Minibinder edits against a RiboL-PSP-HEPN domain-containing protein

The target was a RiboL-PSP-HEPN domain-containing protein from Gammaproteobacteria.

Target sequence: MSKAKDNFENAIQDSERILQAYDQLNQIEGREREPEELKRAALIMTLTAWETYVEDIIEERLTADLRTLEGSKVASFITSTLERELRYFHTPNSKNTKGMFERYLHLDVTEAWTWIDGDAEQVKSKLNQWIKKRGEAVHRSVSDKQAAHLVNRQDMNKCLTFFKKLVETTNSALDGV

Starting binder sequence: SRERERRLREAMEAIIDMLRNGNGYSREDAMAPAQLLLRVVKYIFGEELKDDIRDFERYLREV

This is the structural model for those sequences.
Amino acid sequence: MSKAKDNFENAIQDSERILQAYDQLNQIEGREREPEELKRAALIMTLTAWETYVEDIIEERLTADLRTLEGSKVASFITSTLERELRYFHTPNSKNTKGMFERYLHLDVTEAWTWIDGDAEQVKSKLNQWIKKRGEAVHRSVSDKQAAHLVNRQDMNKCLTFFKKLVETTNSALDGV
Amino acid sequence: SRERERRLREAMEAIIDMLRNGNGYSREDAMAPAQLLLRVVKYIFGEELKDDIRDFERYLREV
């Protein structure tokens, strides 16, 4: 199991703990408004865990691929170029993720994203929808305490399940090479 | 940008040296990083450094 995948699994536990706190608070008698901010925080943390996994796994595998060239001008150039690209890697949508894996690891990992009816396009669409939801969560006004919740509690379970499966399938595709 | 171009040329020269001299690397060991360097450079610097890229591609085909 890769270190990047282990780190993702640890990071996702933070999202799970936030949702457990959400559930406990909703059981308290007398609350008028469910703490929607905890669901938004869990959403943001889940997407951040995915983003960090993509960055980490590419660095991890590239470092392994370049091990026999450690210290060389070739490895130094490629590694510094990846570091520069990662500074501008802000949106881990399907297109950006595909491009990063193709450039550095010579693999279209999105072709392995087939657990929804065998159709990688459905997984790509769902990923991009969750990325949009994160953007909405980040920009939500705090003065809007009576606003409808951005996501319902059951949607957060689907989110966690989706990104766990996304990491699992991506990681497995890289092991097959 | 000028520093990146210099480092790229040094990386290309290092690959050429590995392919020419061996130095403990098999051809397969040196060709894989050469192809990786080409993919990265063509995508990021394709227009800016197209002559250097073309010359490097030609060298790799000839070896």

All structures and binding changes described here were predicted by computation, and none was measured.

Round 1 tried R39L in the binder's second helix, and predicted affinity decreased. The edit replaced a long, positively charged side chain with a hydrophobic one. Neither the starting design nor the variant could be placed reliably on the target, so contacts could not explain the loss.

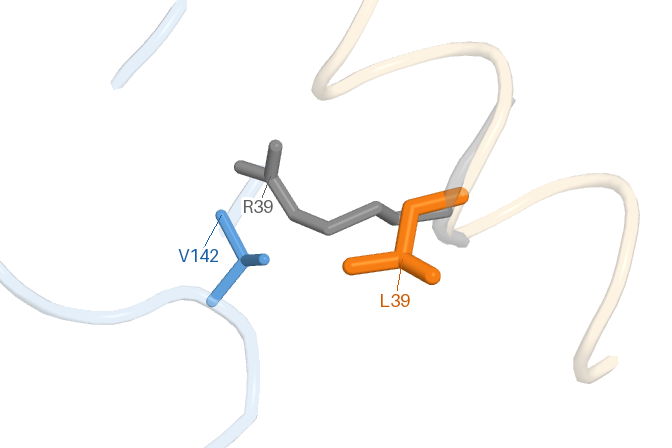
R39L near target V142, with the old binder laid onto the new pose; close-ups show the old side chain in gray, the new one in orange and target residues in blue. Here and below, any dashes link polar atoms that lie close in one sampled model; the discussion ignores those that don't recur across predictions.

In round 2, I15W in the first helix of the starting design was predicted to impair binding. Tryptophan kept the position hydrophobic but added a bulky, flat ring. With the binding mode uncertain before and after, there was no telling whether that bulk met the target.

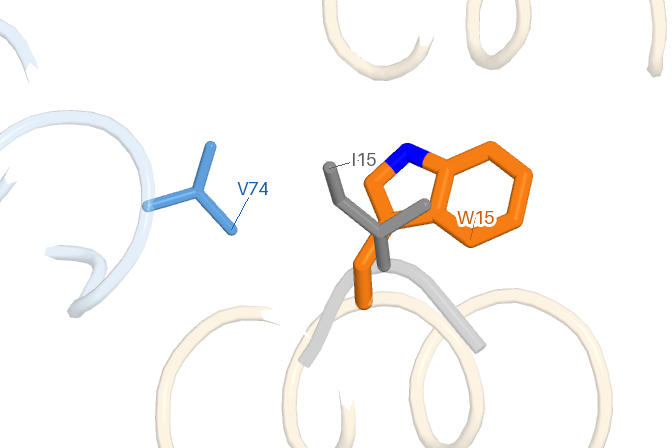
The binder's I15W edit beside target V74.

Round 3 made E10N, also in the first helix, and gave a predicted loss against the start. A negative charge gave way to a shorter, neutral amide. The binder's placement remained unresolved, and no particular interaction could be blamed.

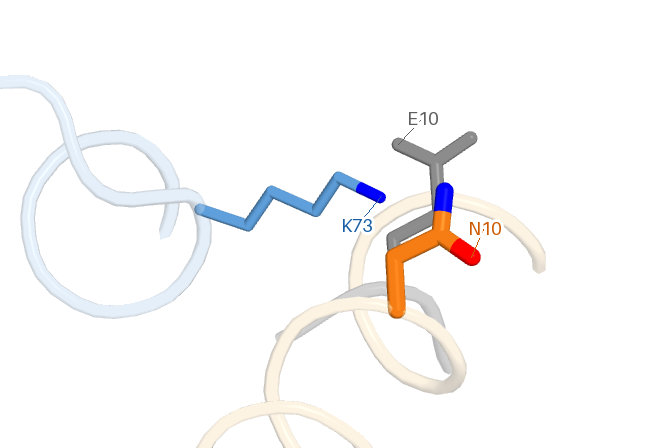
E10N on the binder, shown with target K73.

Round 4 returned to binder position 39 with R39P, which was predicted to be harmful. Proline lacks the backbone NH needed for helical hydrogen bonding and may have disturbed the second helix. Since leucine had also lost ground here, removing the arginine could have mattered in itself, though there were no dependable contacts to confirm it.

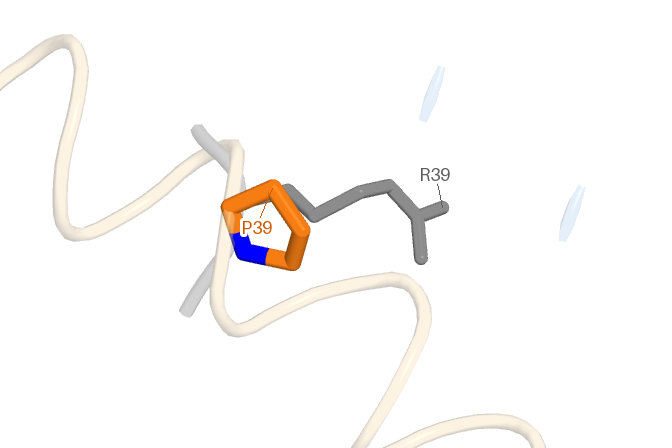
R39P with the old binder laid onto the new pose and no target residue near enough to draw.

With P33D in round 5, predicted affinity again fell below that of the start. The edit exchanged a proline in the second helix for a short, negatively charged side chain. The modelled complex was still too uncertain to supply a reason.

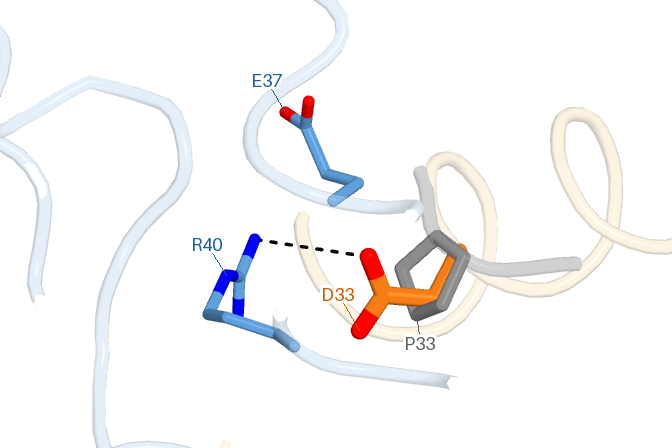
P33D with target E37 and R40, the old binder superimposed on the new pose.

Round 6 put A11W into the first helix, for a predicted loss. Tryptophan needs much more room than alanine's methyl group, but without a trustworthy pose, crowding was only a guess. The starting sequence remained the best design so far.

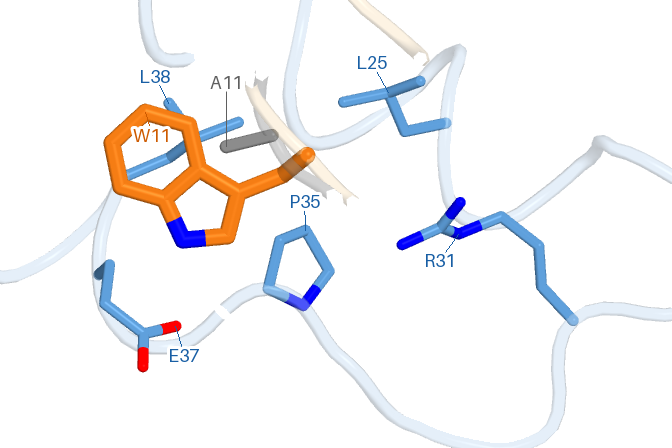
A11W with target L25, R31, P35, E37 and L38, the old binder overlaid on the new pose.

Round 7 introduced I44E in the second helix and was predicted to improve binding. The binder now took up a well-defined position, in which its E44 formed a salt bridge with target R84. Isoleucine could offer no such charge pairing, so the bridge plausibly helped fix the binder's orientation. I44E was carried forward, and this variant became the best design so far.

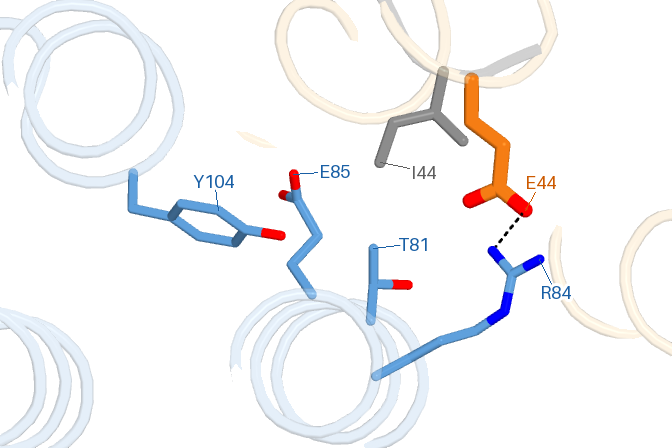
I44E among target residues T81, R84, E85 and Y104.

Round 8 added I15F to the I44E design, and the predicted loss was large. Binder I15, in the first helix, had rested against target V74, whereas the phenylalanine variant had no reliable placement. A rigid aromatic ring probably fitted poorly where a compact aliphatic side chain had matched the valine.

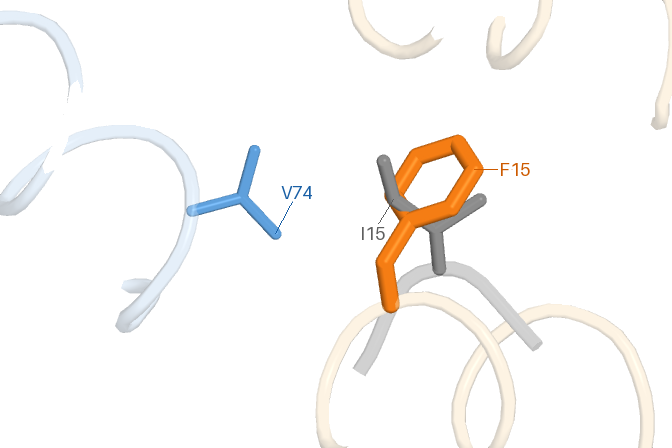
I15F on the binder, next to target V74.

In round 9, L37W in the second helix sharply decreased predicted affinity. Binder L37 had made hydrophobic contact with target F77, and with tryptophan the binding mode became uncertain. Both side chains are hydrophobic, which suggested that size or shape was the problem.

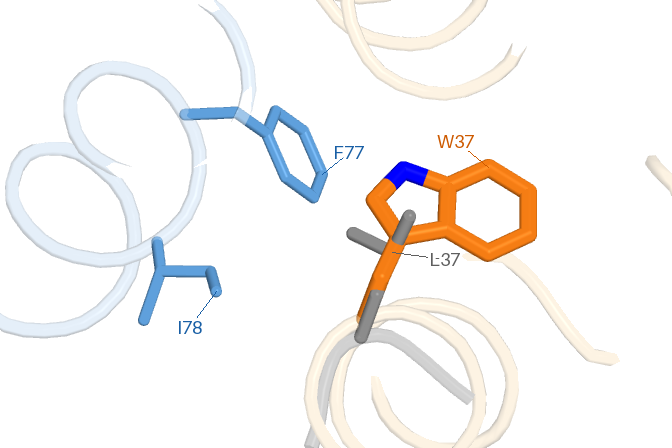
L37W alongside target F77 and I78.

Round 10 tested R7L in the first helix, an edit predicted to be very harmful. Binder R7 had hydrogen-bonded to target S76 while lying against target F77, and the variant no longer docked convincingly. Arginine combines a long hydrocarbon stem with a polar tip, and leucine presumably could replace neither its reach nor its hydrogen bonding.

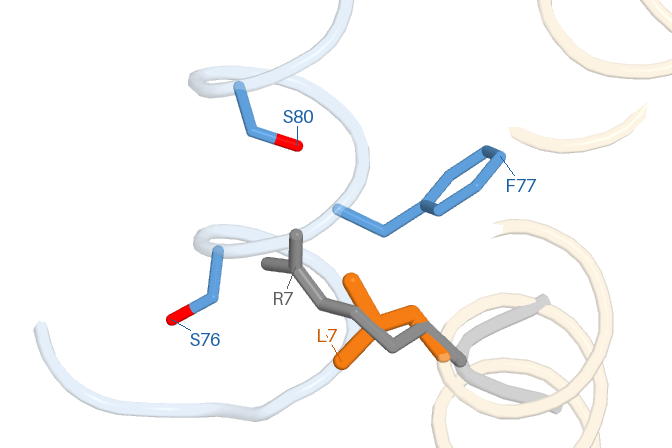
R7L with target S76, F77 and S80.

E44V, in round 11, brought a predicted loss relative to the I44E design. The salt bridge from the second helix to target R84 disappeared, and the valine only grazed target T81 and E85. Elsewhere, binder A11, V41 and F45 gained contact with target F77, while binder R4 lost its hydrogen bond to target T81. The added hydrophobic contact apparently did not make up for the polar interactions.

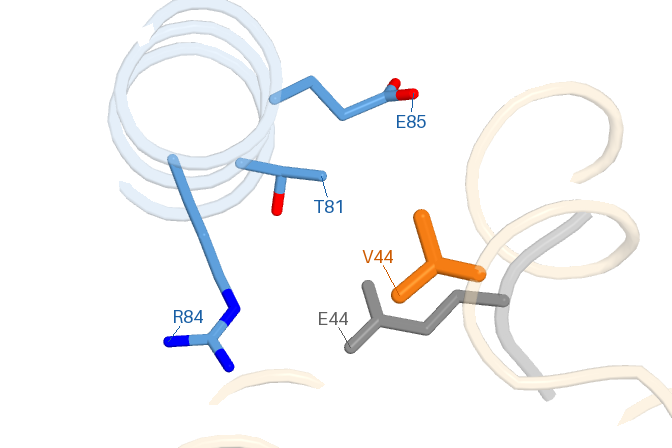
E44V near target T81, R84 and E85.

Round 12 tried E44A at the same position, and predicted affinity decreased. The bridge to target R84 was gone, and the binder's placement became doubtful. Isoleucine, valine and alanine had now all ranked below glutamate, pointing to a need for the acidic group that a smaller nonpolar side chain could not meet.

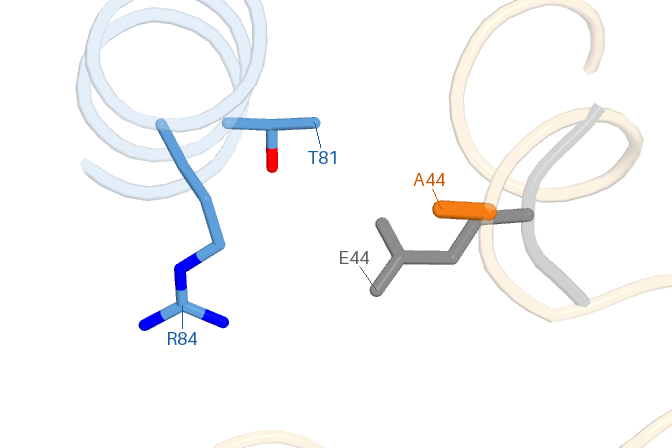
E44A shown with target T81 and R84.

In round 13, R39Q in the second helix was predicted to impair binding severely. Binder R39 had hydrogen-bonded to the backbone of target E102 and R103 and to target H106, and had also lain against R103 and H106. With glutamine, no clear pose remained. Although it can donate hydrogen bonds, glutamine is shorter and uncharged, and it probably could not span the same network.

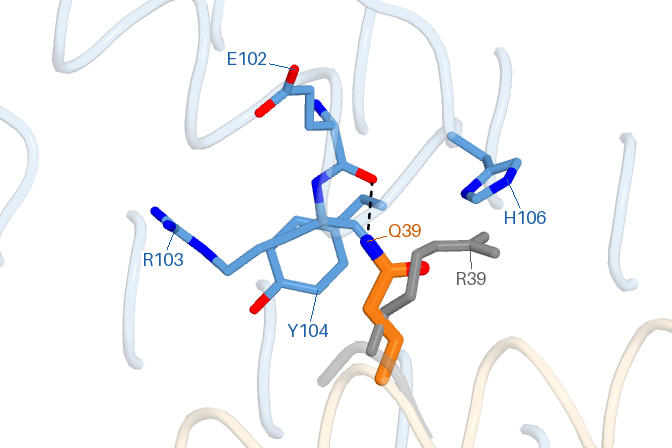
R39Q with target E102, R103, Y104 and H106.

A large predicted loss followed L36A in round 14. From the second helix, binder L36 had nestled against target I78 and Y104, and the alanine variant could not be positioned with confidence. Trimming the side chain to a methyl group likely left a gap over this hydrophobic surface.

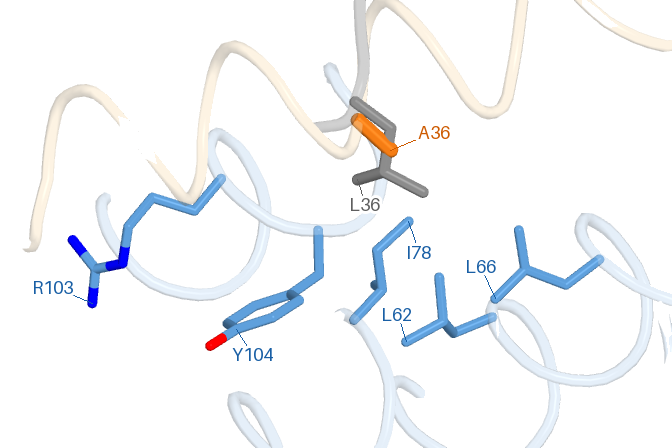
L36A among target L62, L66, I78, R103 and Y104.

Round 15 reversed a charge in the first helix with E10R, which was predicted to be harmful. Binder E10 had leaned on target K73, but the arginine found no lasting partner. The pose shifted, and binder Y43 lost contact with target E85. Giving up a negative charge near the lysine may have been the cost, in keeping with E10N, and arginine could have added repulsion. The I44E variant stayed the best design so far.

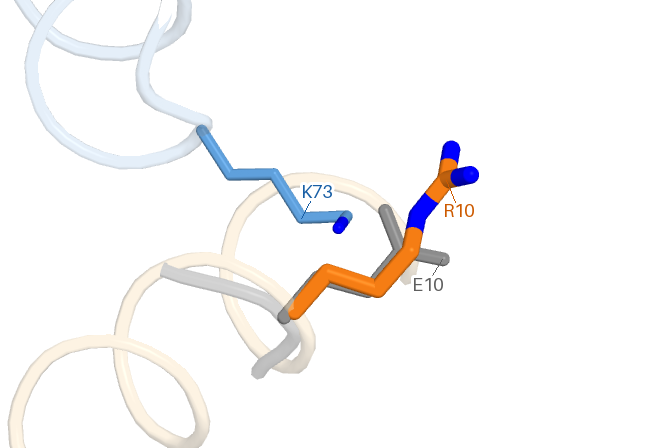
The binder's E10R edit beside target K73.

Round 16 made P33A in the second helix and produced a large predicted gain. The proline had touched target L69, whereas the alanine sat against target V74. Binder A11 gained contact with target F77, and binder D29 formed a hydrogen bond to target T68, while binder Y25 lost its bond to the T68 backbone. Alanine favors a helix more than proline or the aspartate tried earlier, and its methyl group suits a valine neighbor, so it may have let the helix seat better. P33A was carried forward with I44E.

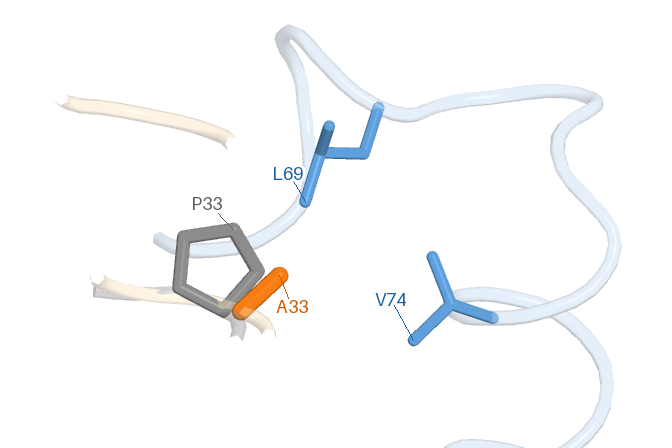
P33A with target L69 and V74.

Round 17 applied V40T to that design, and predicted affinity decreased. In the second helix, binder V40 had contacted target T81 and Y104, but threonine kept only Y104. The two side chains are close in shape, so putting a hydroxyl in place of a methyl probably weakened a mostly nonpolar contact. The valine was retained.

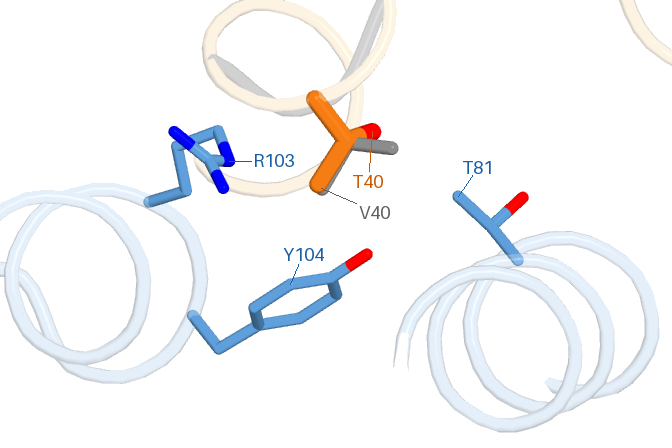
V40T near target T81, R103 and Y104.

In round 18, A14E in the first helix was predicted to be helpful. Binder A14 had scarcely reached target K73. The glutamate lay along target S72 and K73 and hydrogen-bonded to the backbone of K73 and V74, although binder A11 lost its contact with target F77. Target K73 and V74 sit at the start of a helix, where backbone NH groups are typically free, so the carboxylate may have acted as a cap. The edit was kept.

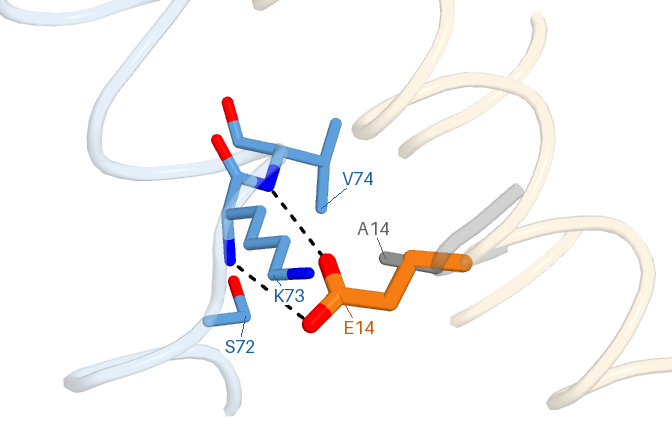
A14E with target S72, K73 and V74.

The best design overall combined A14E, P33A and I44E. It showed a large predicted gain over the start, and its interface was modelled with confidence.

Final binder sequence: SRERERRLREAMEEIIDMLRNGNGYSREDAMAAAQLLLRVVKYEFGEELKDDIRDFERYLREV

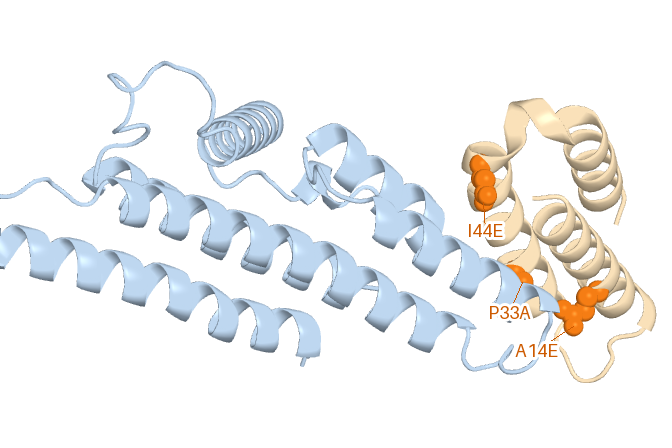
The whole final complex, with the target in pale blue, the binder in pale orange and the side chains changed by A14E, P33A and I44E as orange spheres.

Taken together, the predictions favored a binder that covered the target's hydrophobic surface at L69, V74, F77, I78 and Y104 mainly with small and medium nonpolar side chains. Binder I15 met target V74, L36 met I78 and Y104, L37 met V74, F77 and I78, and V40 met T81 and Y104. Binder position 33 did best with a small, helix-forming alanine against target V74. Binder L8, A11, M18 and Y25 also lay on this surface, although their contributions were not tested in a well-defined pose.

Around that center, the predictions favored long, charged side chains with specific partners: arginine at binder position 7 for target S76, F77 and S80, arginine at 39 for the target backbone at E102 and R103, glutamate at 44 for target R84, and glutamate at 14 for the target backbone at K73 and V74. On the binder, they argued against aromatic bulk at 11, 15 or 37, a shortened side chain at 36, a hydroxyl at 40, proline or aspartate at 33, and a positive charge at 10 beside target K73. They also disfavored every replacement tried for binder R7, R39 and E44.